A minibinder against a UspA domain from Frondihabitans

The binder covered a largely hydrophobic strand near the C-terminus of a UspA domain-containing protein from Frondihabitans sp. PAMC 28766, together with neighbouring helices and loops. All structures and outcomes described here were computed, with a prediction of the interface standing in for any assay.

Target sequence: MTYHTAPSRPDATATPVGAIVVGYDTSASSLAAVRRGISLATDLHRDLRVVLAWTMPVSFSGFPFTSWSPQEDAQQMLAHLAGMLFPQGAPAFFSAVSVEGEAARVLINESKGAEMLLVGSRGHGGFAGLLLGSVSSACAEHAMCPVLIMRASVDEPQGVAHPLLVEAAR

Starting binder, 69 residues: SEYVELRMSLARLARLVRRAKRLGNARGERLNDAEAVAEVMRVYAGVDYDGEPITVDKRGRVSLKQRIP

Predicted complex (target, then binder):
């Protein structure tokens, strides 16, 4: 008769409740998101969970692979990140995980129960006219917590009033 | 230039604004709405908010933007 009390919730091993979640893909804007996430997690007394999504190619057998693994690559990228951020060892509030799946779906799922989600913008990496990459745009629309977007080199189009102000002025 | 953008539901922003006002009152600081929004941006985006207009999309989600020097 000894069964669940309080800790039987399925999310006991998932993202800690109220964590700051950050999407990382090695881009400069995602690194900026990680750095800001560290500061926010410290100030808010929250855990920080850095998430790097990875996928397997659809047709893996067609490649001349002998030692390539997207999962191992993702783990190496996260280890490099942690070593760069914390040369003397990561603090207890910091964790970095690789998760298999399409990045937007992974991050939207990680936003369940999170205090907030931080993402970078990839729109200025050579695609003129893009304000957000597809991942950050989908997170902004569908995440289940506040989303902070680090938008390097995007804010200058403002010579114009905000679109809502222009429409309201009609 | 660079900036940050904080996105959330209007309902969530309202809750955070009320929380900011309650915390301010506990410290003897009576925050008006604009000051409470600035506190939300300071806490959740780590920036000093200069009061840029808030935008709201057709689904009721708000966007708060702040330029970073």
């Amino acid at each position: 008769m000894t069964y669940h009390t309080a800790p039987s919730r399925p999310d006991a091993t998932a993202t800690p409740v109220g964590a700051i979640v950050v999407g990382y893909d090695t881009s400069a804007s995602s690194l900026a998101a990680v750095r800001r996430g560290i500061s926010l997690a410290t100030d808010l007394h929250r855990d920080l969970r850095v998430v790097l999504a990875w996928t397997m190619p659809v047709s893996f057998s067609g490649f001349p692979f002998t030692s390539w693994s997207p999962q191992e690559d993702a783990q190496q990228m996260l280890a490099h990140l942690a070593g760069m951020l914390f040369p003397q060892g990561a603090p207890a509030f910091f964790s970095a995980v690789s998760v298999e799946g399409e990045a937007a779906r992974v991050l939207i799922n990680e936003s369940k129960g999170a205090e907030m989600l931080l993402v970078g913008s990839r729109g200025h990496g050579g695609f003129a006219g893009l304000l957000l990459g597809s991942v950050s745009s989908a997170c902004a629309e569908h995440a289940m917590c506040p989303v902070l977007i680090m938008r390097a080199s995007v804010d200058e189009p403002q010579g114009v009033a905000h679109p809502l102000l222009v429409e309201a002025a009609r | 230039s660079e900036y940050v953008e904080l996105r959330m539901s209007l309902a969530r922003l309202a809750r955070l604004v009320r929380r900011a006002k309650r915390l301010g009152n506990a410290r003897g600081e009576r925050l008006n709405d604009a000051e409470a929004v600035a506190e939300v941006m300071r806490v959740y985006a780590g920036v000093d908010y200069d009061g840029e207009p808030i935008t709201v999309d057709k689904r009721g989600r708000v966007s708060l933007k702040q330029r970073i020097p």

The binder's first strand paired with the target's through backbone hydrogen bonds to Val147 and Ile149, while its second helix lay against target Leu44, Glu115 and Met116. Each candidate was made by mutating the best binder so far, the incumbent, and was compared with it.

The first candidate combined E2R, E5R and R7Q in the first strand. Glu2 had rested on target Ala152 and Ser153, Glu5 had paired with Ile149, and Arg7 had paired with Val147 and touched Ala140. Once these mutations were made, the predicted interaction was severely undermined. No reliable complex emerged. Added positive charge near target Arg151 may have been unfavourable, but no mutation was isolated.

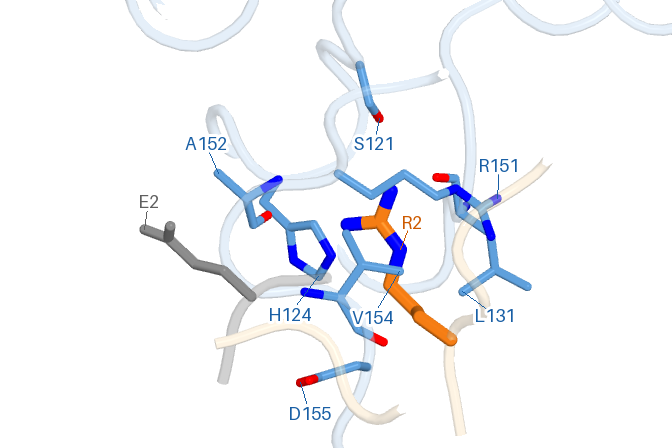
E2R overlaid on the earlier pose near target Arg151, Ala152 and Val154, with the old side chain gray, the new one orange and target residues blue. Throughout, dashed lines are the polar contacts of just the one model drawn; the text follows the consensus of the predictions, so the two can differ.

The next candidate carried E2Q, L6A and E52A. Glu2 had touched target Ala152 and Ser153, Leu6 had leaned on Leu148, and Glu52, in a loop, had no lasting partner. With these mutations, the binder was predicted to bind far less tightly. Its placement became uncertain. Trimming leucine to alanine could have exposed Leu148, although either other mutation might have contributed.

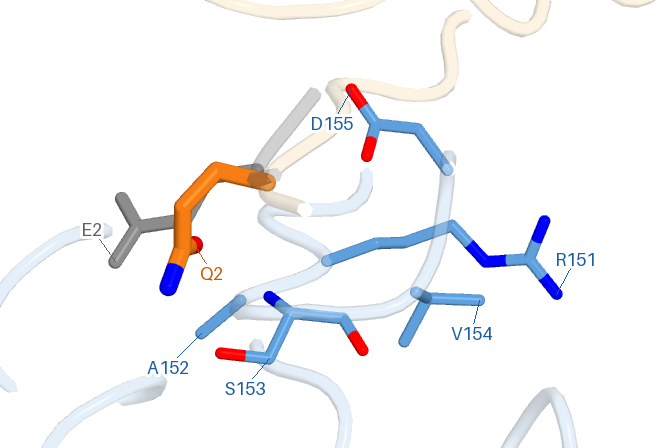
E2Q overlaid on the earlier pose beside target Arg151, Ala152 and Ser153.

V4M, E5V and V47Y came together. Val4 had covered target Leu148 and Met150, Glu5 had paired with Ile149, and loop residue Val47 had grazed Arg36. The computed verdict was strongly destabilizing for binding. The model found no dependable arrangement, so crowding by the larger side chains could not be distinguished from loss of the glutamate.

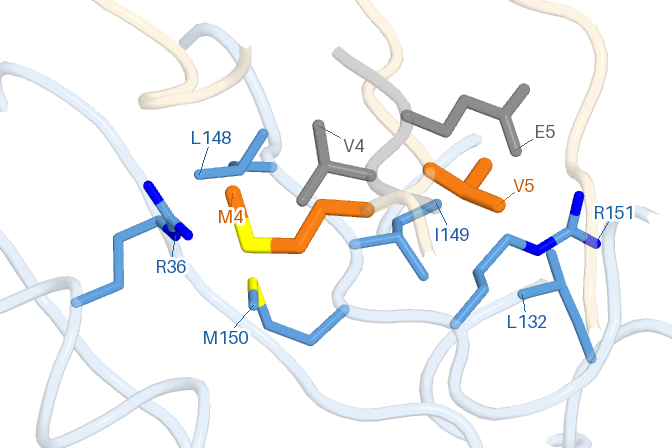
V4M and E5V overlaid on the earlier pose along target Leu148 to Arg151.

Another candidate joined E2Q, V4A and A45I. Glu2 had met target Ala152 and Ser153, and Val4 had met Leu148 and Met150. Ala45, in the second helix, had touched Leu148 and hydrogen-bonded to Arg36 through its backbone. There was reason to expect much weaker binding. The complex could not be placed with confidence; shrinking one neighbour of Leu148 while enlarging another may have spoiled the fit.

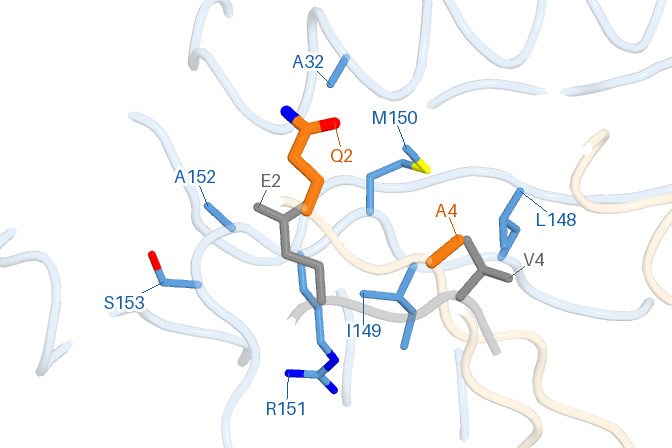
E2Q and V4A beside target Leu148, Met150, Ala152 and Ser153.

L16K altered a first-helix leucine that had no persistent target contact. Once it was made, the predicted interaction was strengthened, and this candidate became the incumbent. Lys16 only brushed target Pro146, and binder Val43 loosened its contact with target Leu44. Lysine may have suited an exposed position better, but the contacts did not explain the gain.

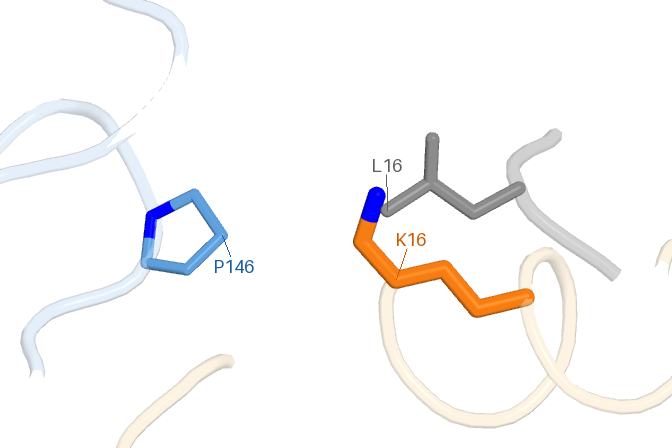
L16K near target Pro146.

L6V, L10D and K65R followed. Leu6 had lain against target Leu148, whereas Leu10 in the first helix and Lys65 in the third strand had no regular partners. With these mutations, the modelled binder appeared to bind far less tightly. No trustworthy pose remained. Valine's shorter reach and aspartate's poor helix propensity were both possible causes.

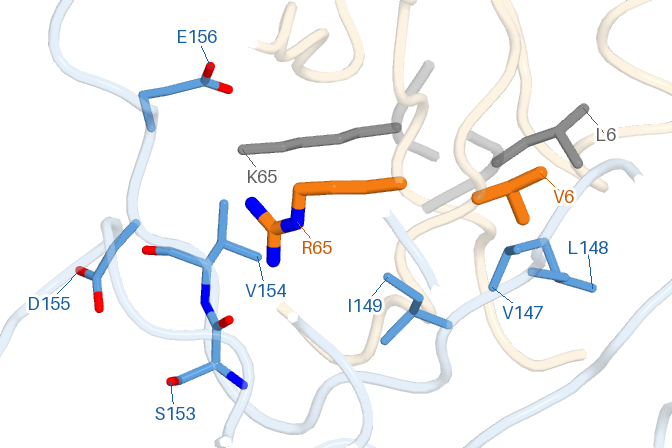
L6V and K65R overlaid on the earlier pose near target Leu148 and Ser153 to Glu156.

S1P changed the N-terminal serine, which had lightly touched target Ala152 and Ser153. The mutation was computed to be strongly destabilizing for binding. Pro1 merely skimmed Ala152. Elsewhere, binder Val17 met target Val166, and binder Ile54 and Val56 formed backbone hydrogen bonds with His162 and Val160 of the target's tail. These added contacts left the decline unexplained.

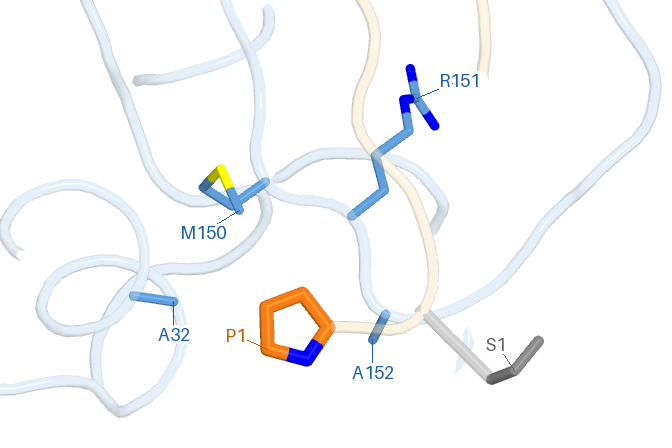
S1P near target Ala32, Met150, Arg151 and Ala152, with the old binder overlaid on the new pose.

R27E reversed the charge of a loop residue with no sustained target contact. There was reason to expect that it made binding much weaker. The binder could no longer be positioned reliably. Interface contacts offered no explanation, though the arginine may have supported the binder's own fold or charge balance.

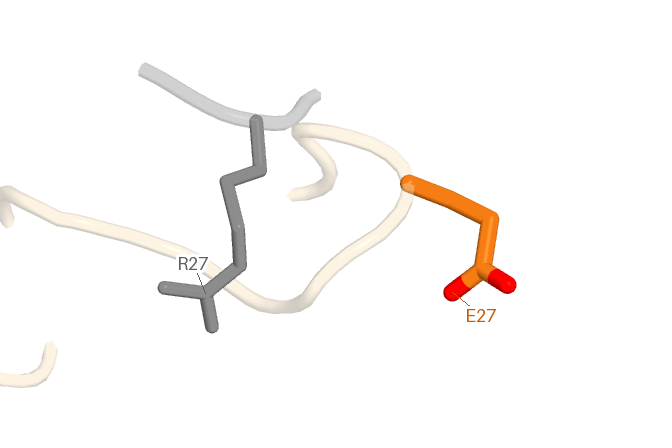
R27E overlaid on the earlier pose, with no target residue close enough to draw.

V43I, L64I and K65V were introduced together. Val43, in the second helix, had grazed target Leu40 and Leu44, while third-strand Leu64 and Lys65 had stayed largely clear of the target. Once these mutations were made, the predicted interaction was strengthened, and all three passed into the incumbent. Their contacts were essentially unchanged. Isoleucine and valine branch at the beta carbon and favour strands, so the third strand may have been steadied, but no single mutation could be credited.

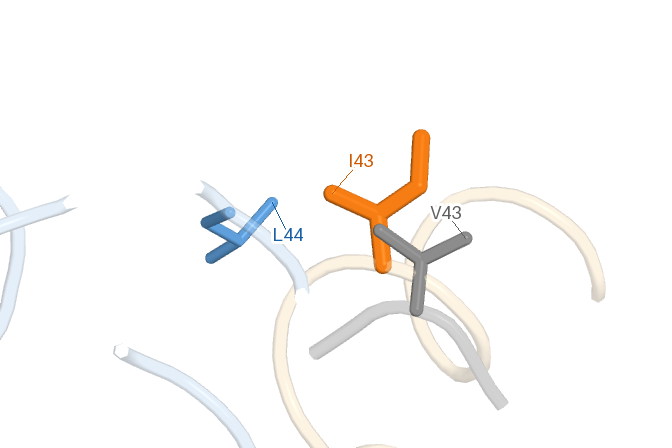
V43I beside target Leu44.

R67W replaced a third-strand arginine that lacked a stable target partner. With it, the modelled binder appeared to bind about as tightly, and the incumbent stayed. Trp67 settled against target Ser153, but binder Tyr3 left target Val154, and binder Arg61 lost a hydrogen bond to the backbone of target Ala140. Gain and loss may have cancelled.

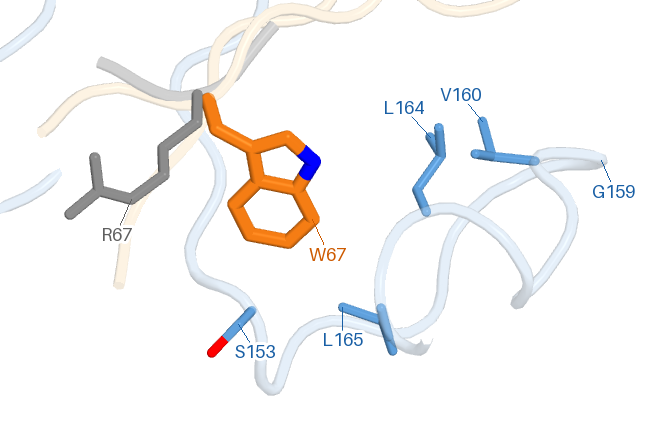
R67W near target Ser153, Val160 and Leu164.

L6W, E52F and R61K formed the next candidate. Leu6 had touched target Leu148, Glu52 had no consistent partner, and third-strand Arg61 had bonded to the Ala140 backbone and rested on Glu141. The computed verdict was heavily destabilizing for binding. No credible complex was obtained. Tryptophan may have been too bulky, or lysine unable to reproduce arginine's hydrogen bonding.

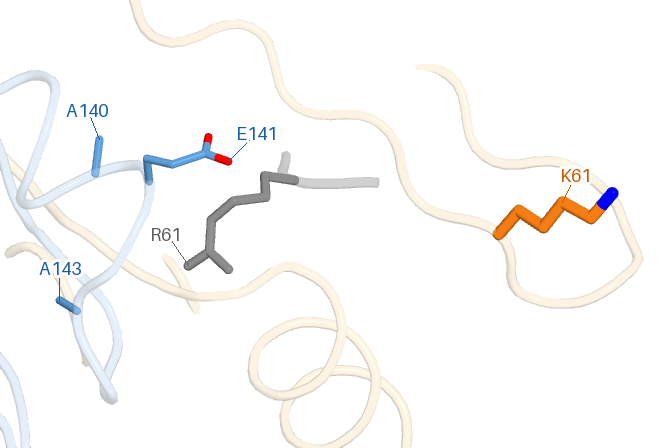
R61K overlaid on the earlier pose near target Ala140, Glu141 and Ala143.

V4I enlarged the valine lying against target Arg36, Leu148 and Met150. There was reason to expect neither stronger nor weaker binding, and the mutation was not kept. Ile4 retained the same partners, and binder Val56 picked up target Leu165. The site apparently accommodated an extra carbon on a beta-branched side chain without rewarding it.

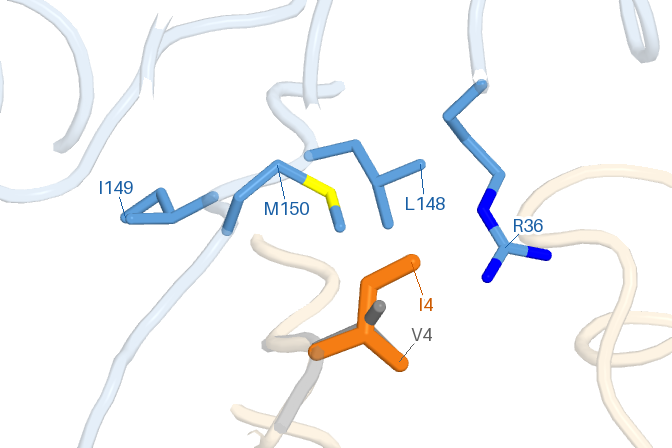
V4I against target Arg36, Leu148 and Met150, with the old binder overlaid on the new pose.

E5S shortened a glutamate that, in this incumbent, paired with and lay against target Ile149 and formed a salt bridge with Arg151. Once it was made, the predicted interaction was greatly undermined. Ser5 kept the backbone hydrogen bond but lost both side-chain interactions. Binder Tyr3 and Arg61 also lost the same contacts as with R67W, where the cost had been negligible overall, so glutamate's length and charge were the likelier cause.

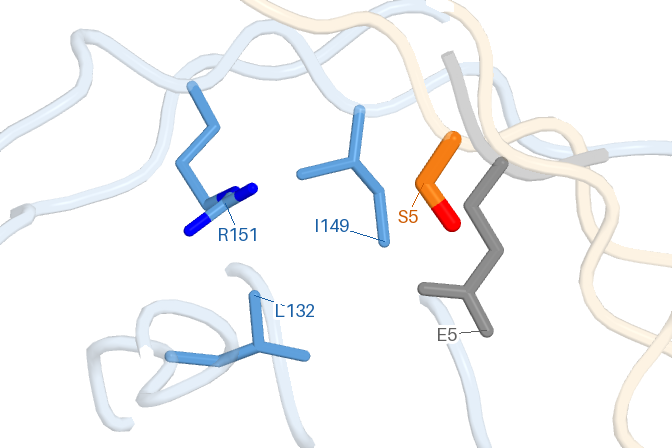
E5S beside target Leu132, Ile149 and Arg151.

R67N returned to the third-strand arginine with no steady partner. With it, the binder was predicted to bind far less tightly. Asn67 found no partner either, the pose shifted, and binder Tyr3 and Arg61 again let go of target Val154 and Ala140. Since tryptophan had been tolerated, charge seemed dispensable; asparagine's small size or poor strand propensity may have mattered.

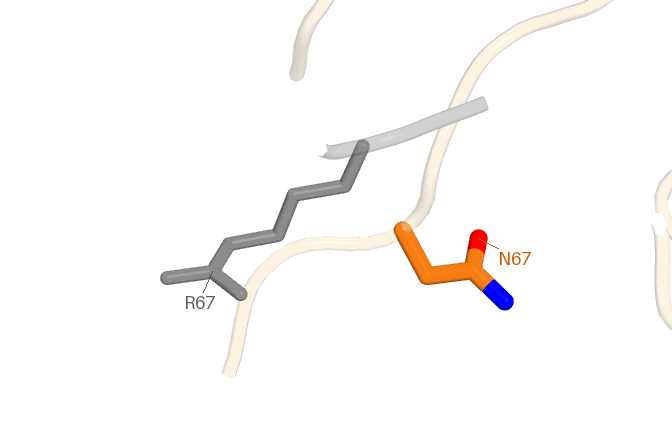
R67N with the old binder overlaid on the new pose and no target residue close enough to draw.

S1P was then applied to the incumbent that included V43I, L64I and K65V, where Ser1 still only skimmed target Ala152 and Ser153. The computed verdict was stabilizing for binding, and the proline was carried forward. Pro1 nestled against target Ala32, Met150 and Arg151. Binder Glu2 gained a backbone hydrogen bond with Arg151, and binder Val65 reached target Val154. The ring probably anchored a longer strand pairing. Its opposite effect earlier suggested that it depended on one or more of the intervening mutations.

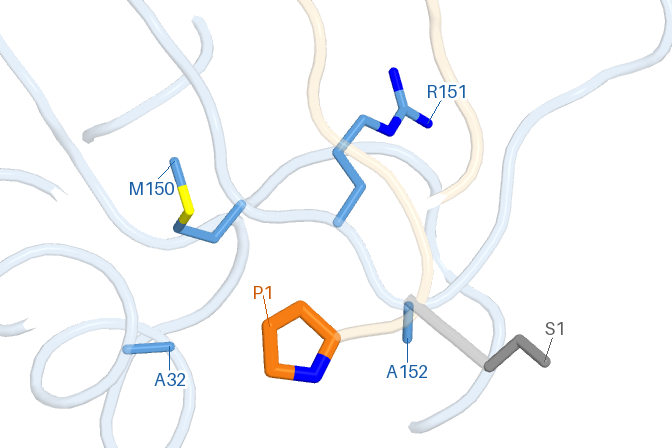
S1P beside target Ala32, Met150 and Arg151, with the old binder overlaid on the new pose.

V47K put a charge on the loop position that had brushed target Arg36. There was reason to expect much weaker binding. Lys47 formed a salt bridge with target Asp43, and binder Leu10 and Arg12 gained contacts with target Leu165 and with Met144 and Cys145, respectively. However, Pro1 left Ala32 and Met150, and Glu2 lost its bond to Arg151. The new ion pair apparently could not compensate for a loosened strand end.

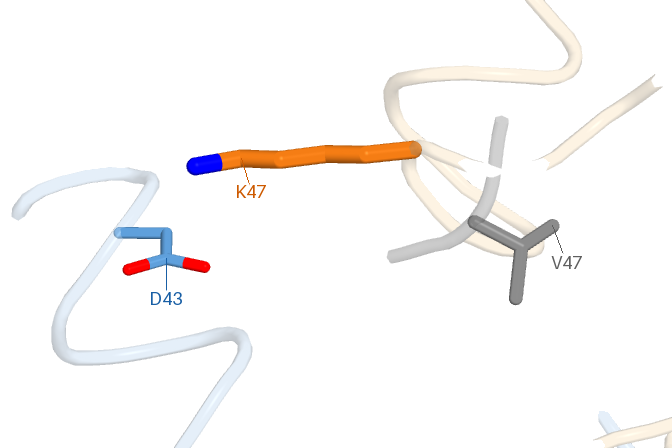
V47K near target Asp43, with the old binder overlaid on the new pose.

E2R, V4L and L6F altered the first strand. Glu2 had paired with target Arg151, Val4 had touched Arg36, Leu148 and Met150, and Leu6 had touched Leu148. Once these mutations were made, the predicted interaction was badly undermined. The binding mode was unresolved. Crowding around Leu148 and repulsion near Arg151 were plausible but inseparable causes.

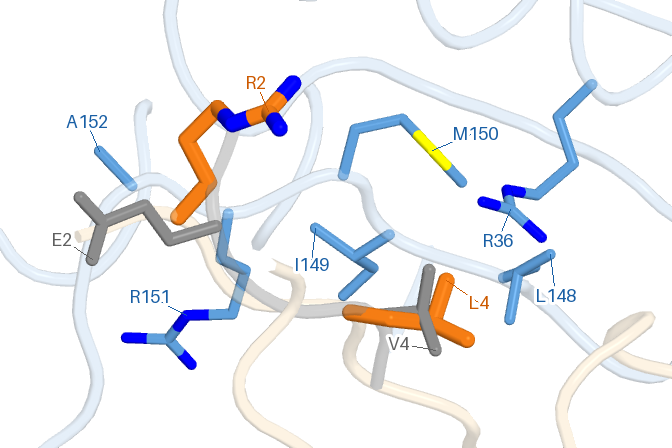
E2R and V4L overlaid on the earlier pose along target Arg36 and Leu148 to Ala152.

V17L lengthened a first-helix valine without an enduring target contact. With it, the modelled binder appeared to bind about as tightly, and the incumbent was retained. Leu17 also stayed off the target, which probably explained the indifference, although binder Tyr3 lost touch with target Ala152.

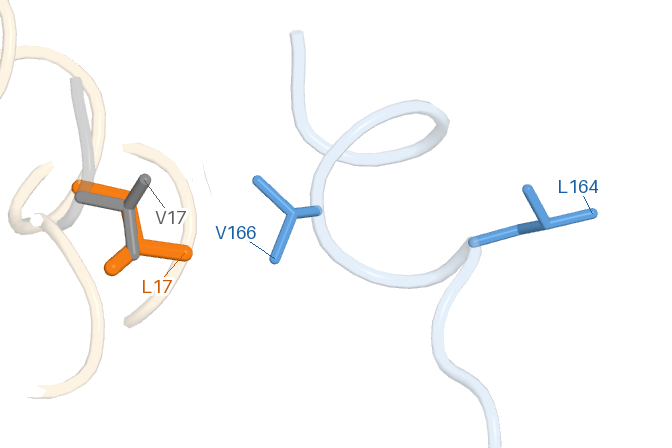
V17L near target Leu164 and Val166.

The best design thus carried S1P, L16K, V43I, L64I and K65V. It was predicted to bind far better than the starting binder, with a confidently modelled interface.

Final binder: PEYVELRMSLARLARKVRRAKRLGNARGERLNDAEAVAEVMRIYAGVDYDGEPITVDKRGRVSIVQRIP

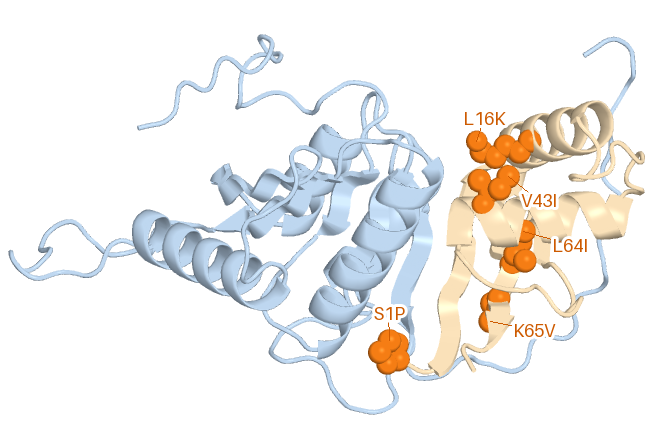
The whole final complex, with the target pale blue, the binder pale orange and the side chains that differ from the start as orange spheres.

The predictions favoured a binder strand paired with target Val147, Ile149 and Arg151. Binder position 5 called for a long acidic side chain reaching Arg151, and position 4 accepted valine or isoleucine over Leu148 and Met150. Leucine at position 6 and glutamate at position 2 were the safest choices, although their replacements were only tried in combinations. Proline at position 1 was favoured only with Ile43, Ile64 and Val65 present. Around this core, binder Ile43 met target Leu44, Tyr44 bonded to Glu115, the backbone of Ala45 and Gly46 held Arg36, and Arg59 and Arg61 engaged Glu141 and Ala140.

The predictions also favoured lysine at binder position 16. They argued against serine at 5, glutamate at 27, lysine at 47 and asparagine at 67, and against changing several interface residues at once. Added contacts at the periphery were no substitute for a well-seated first strand.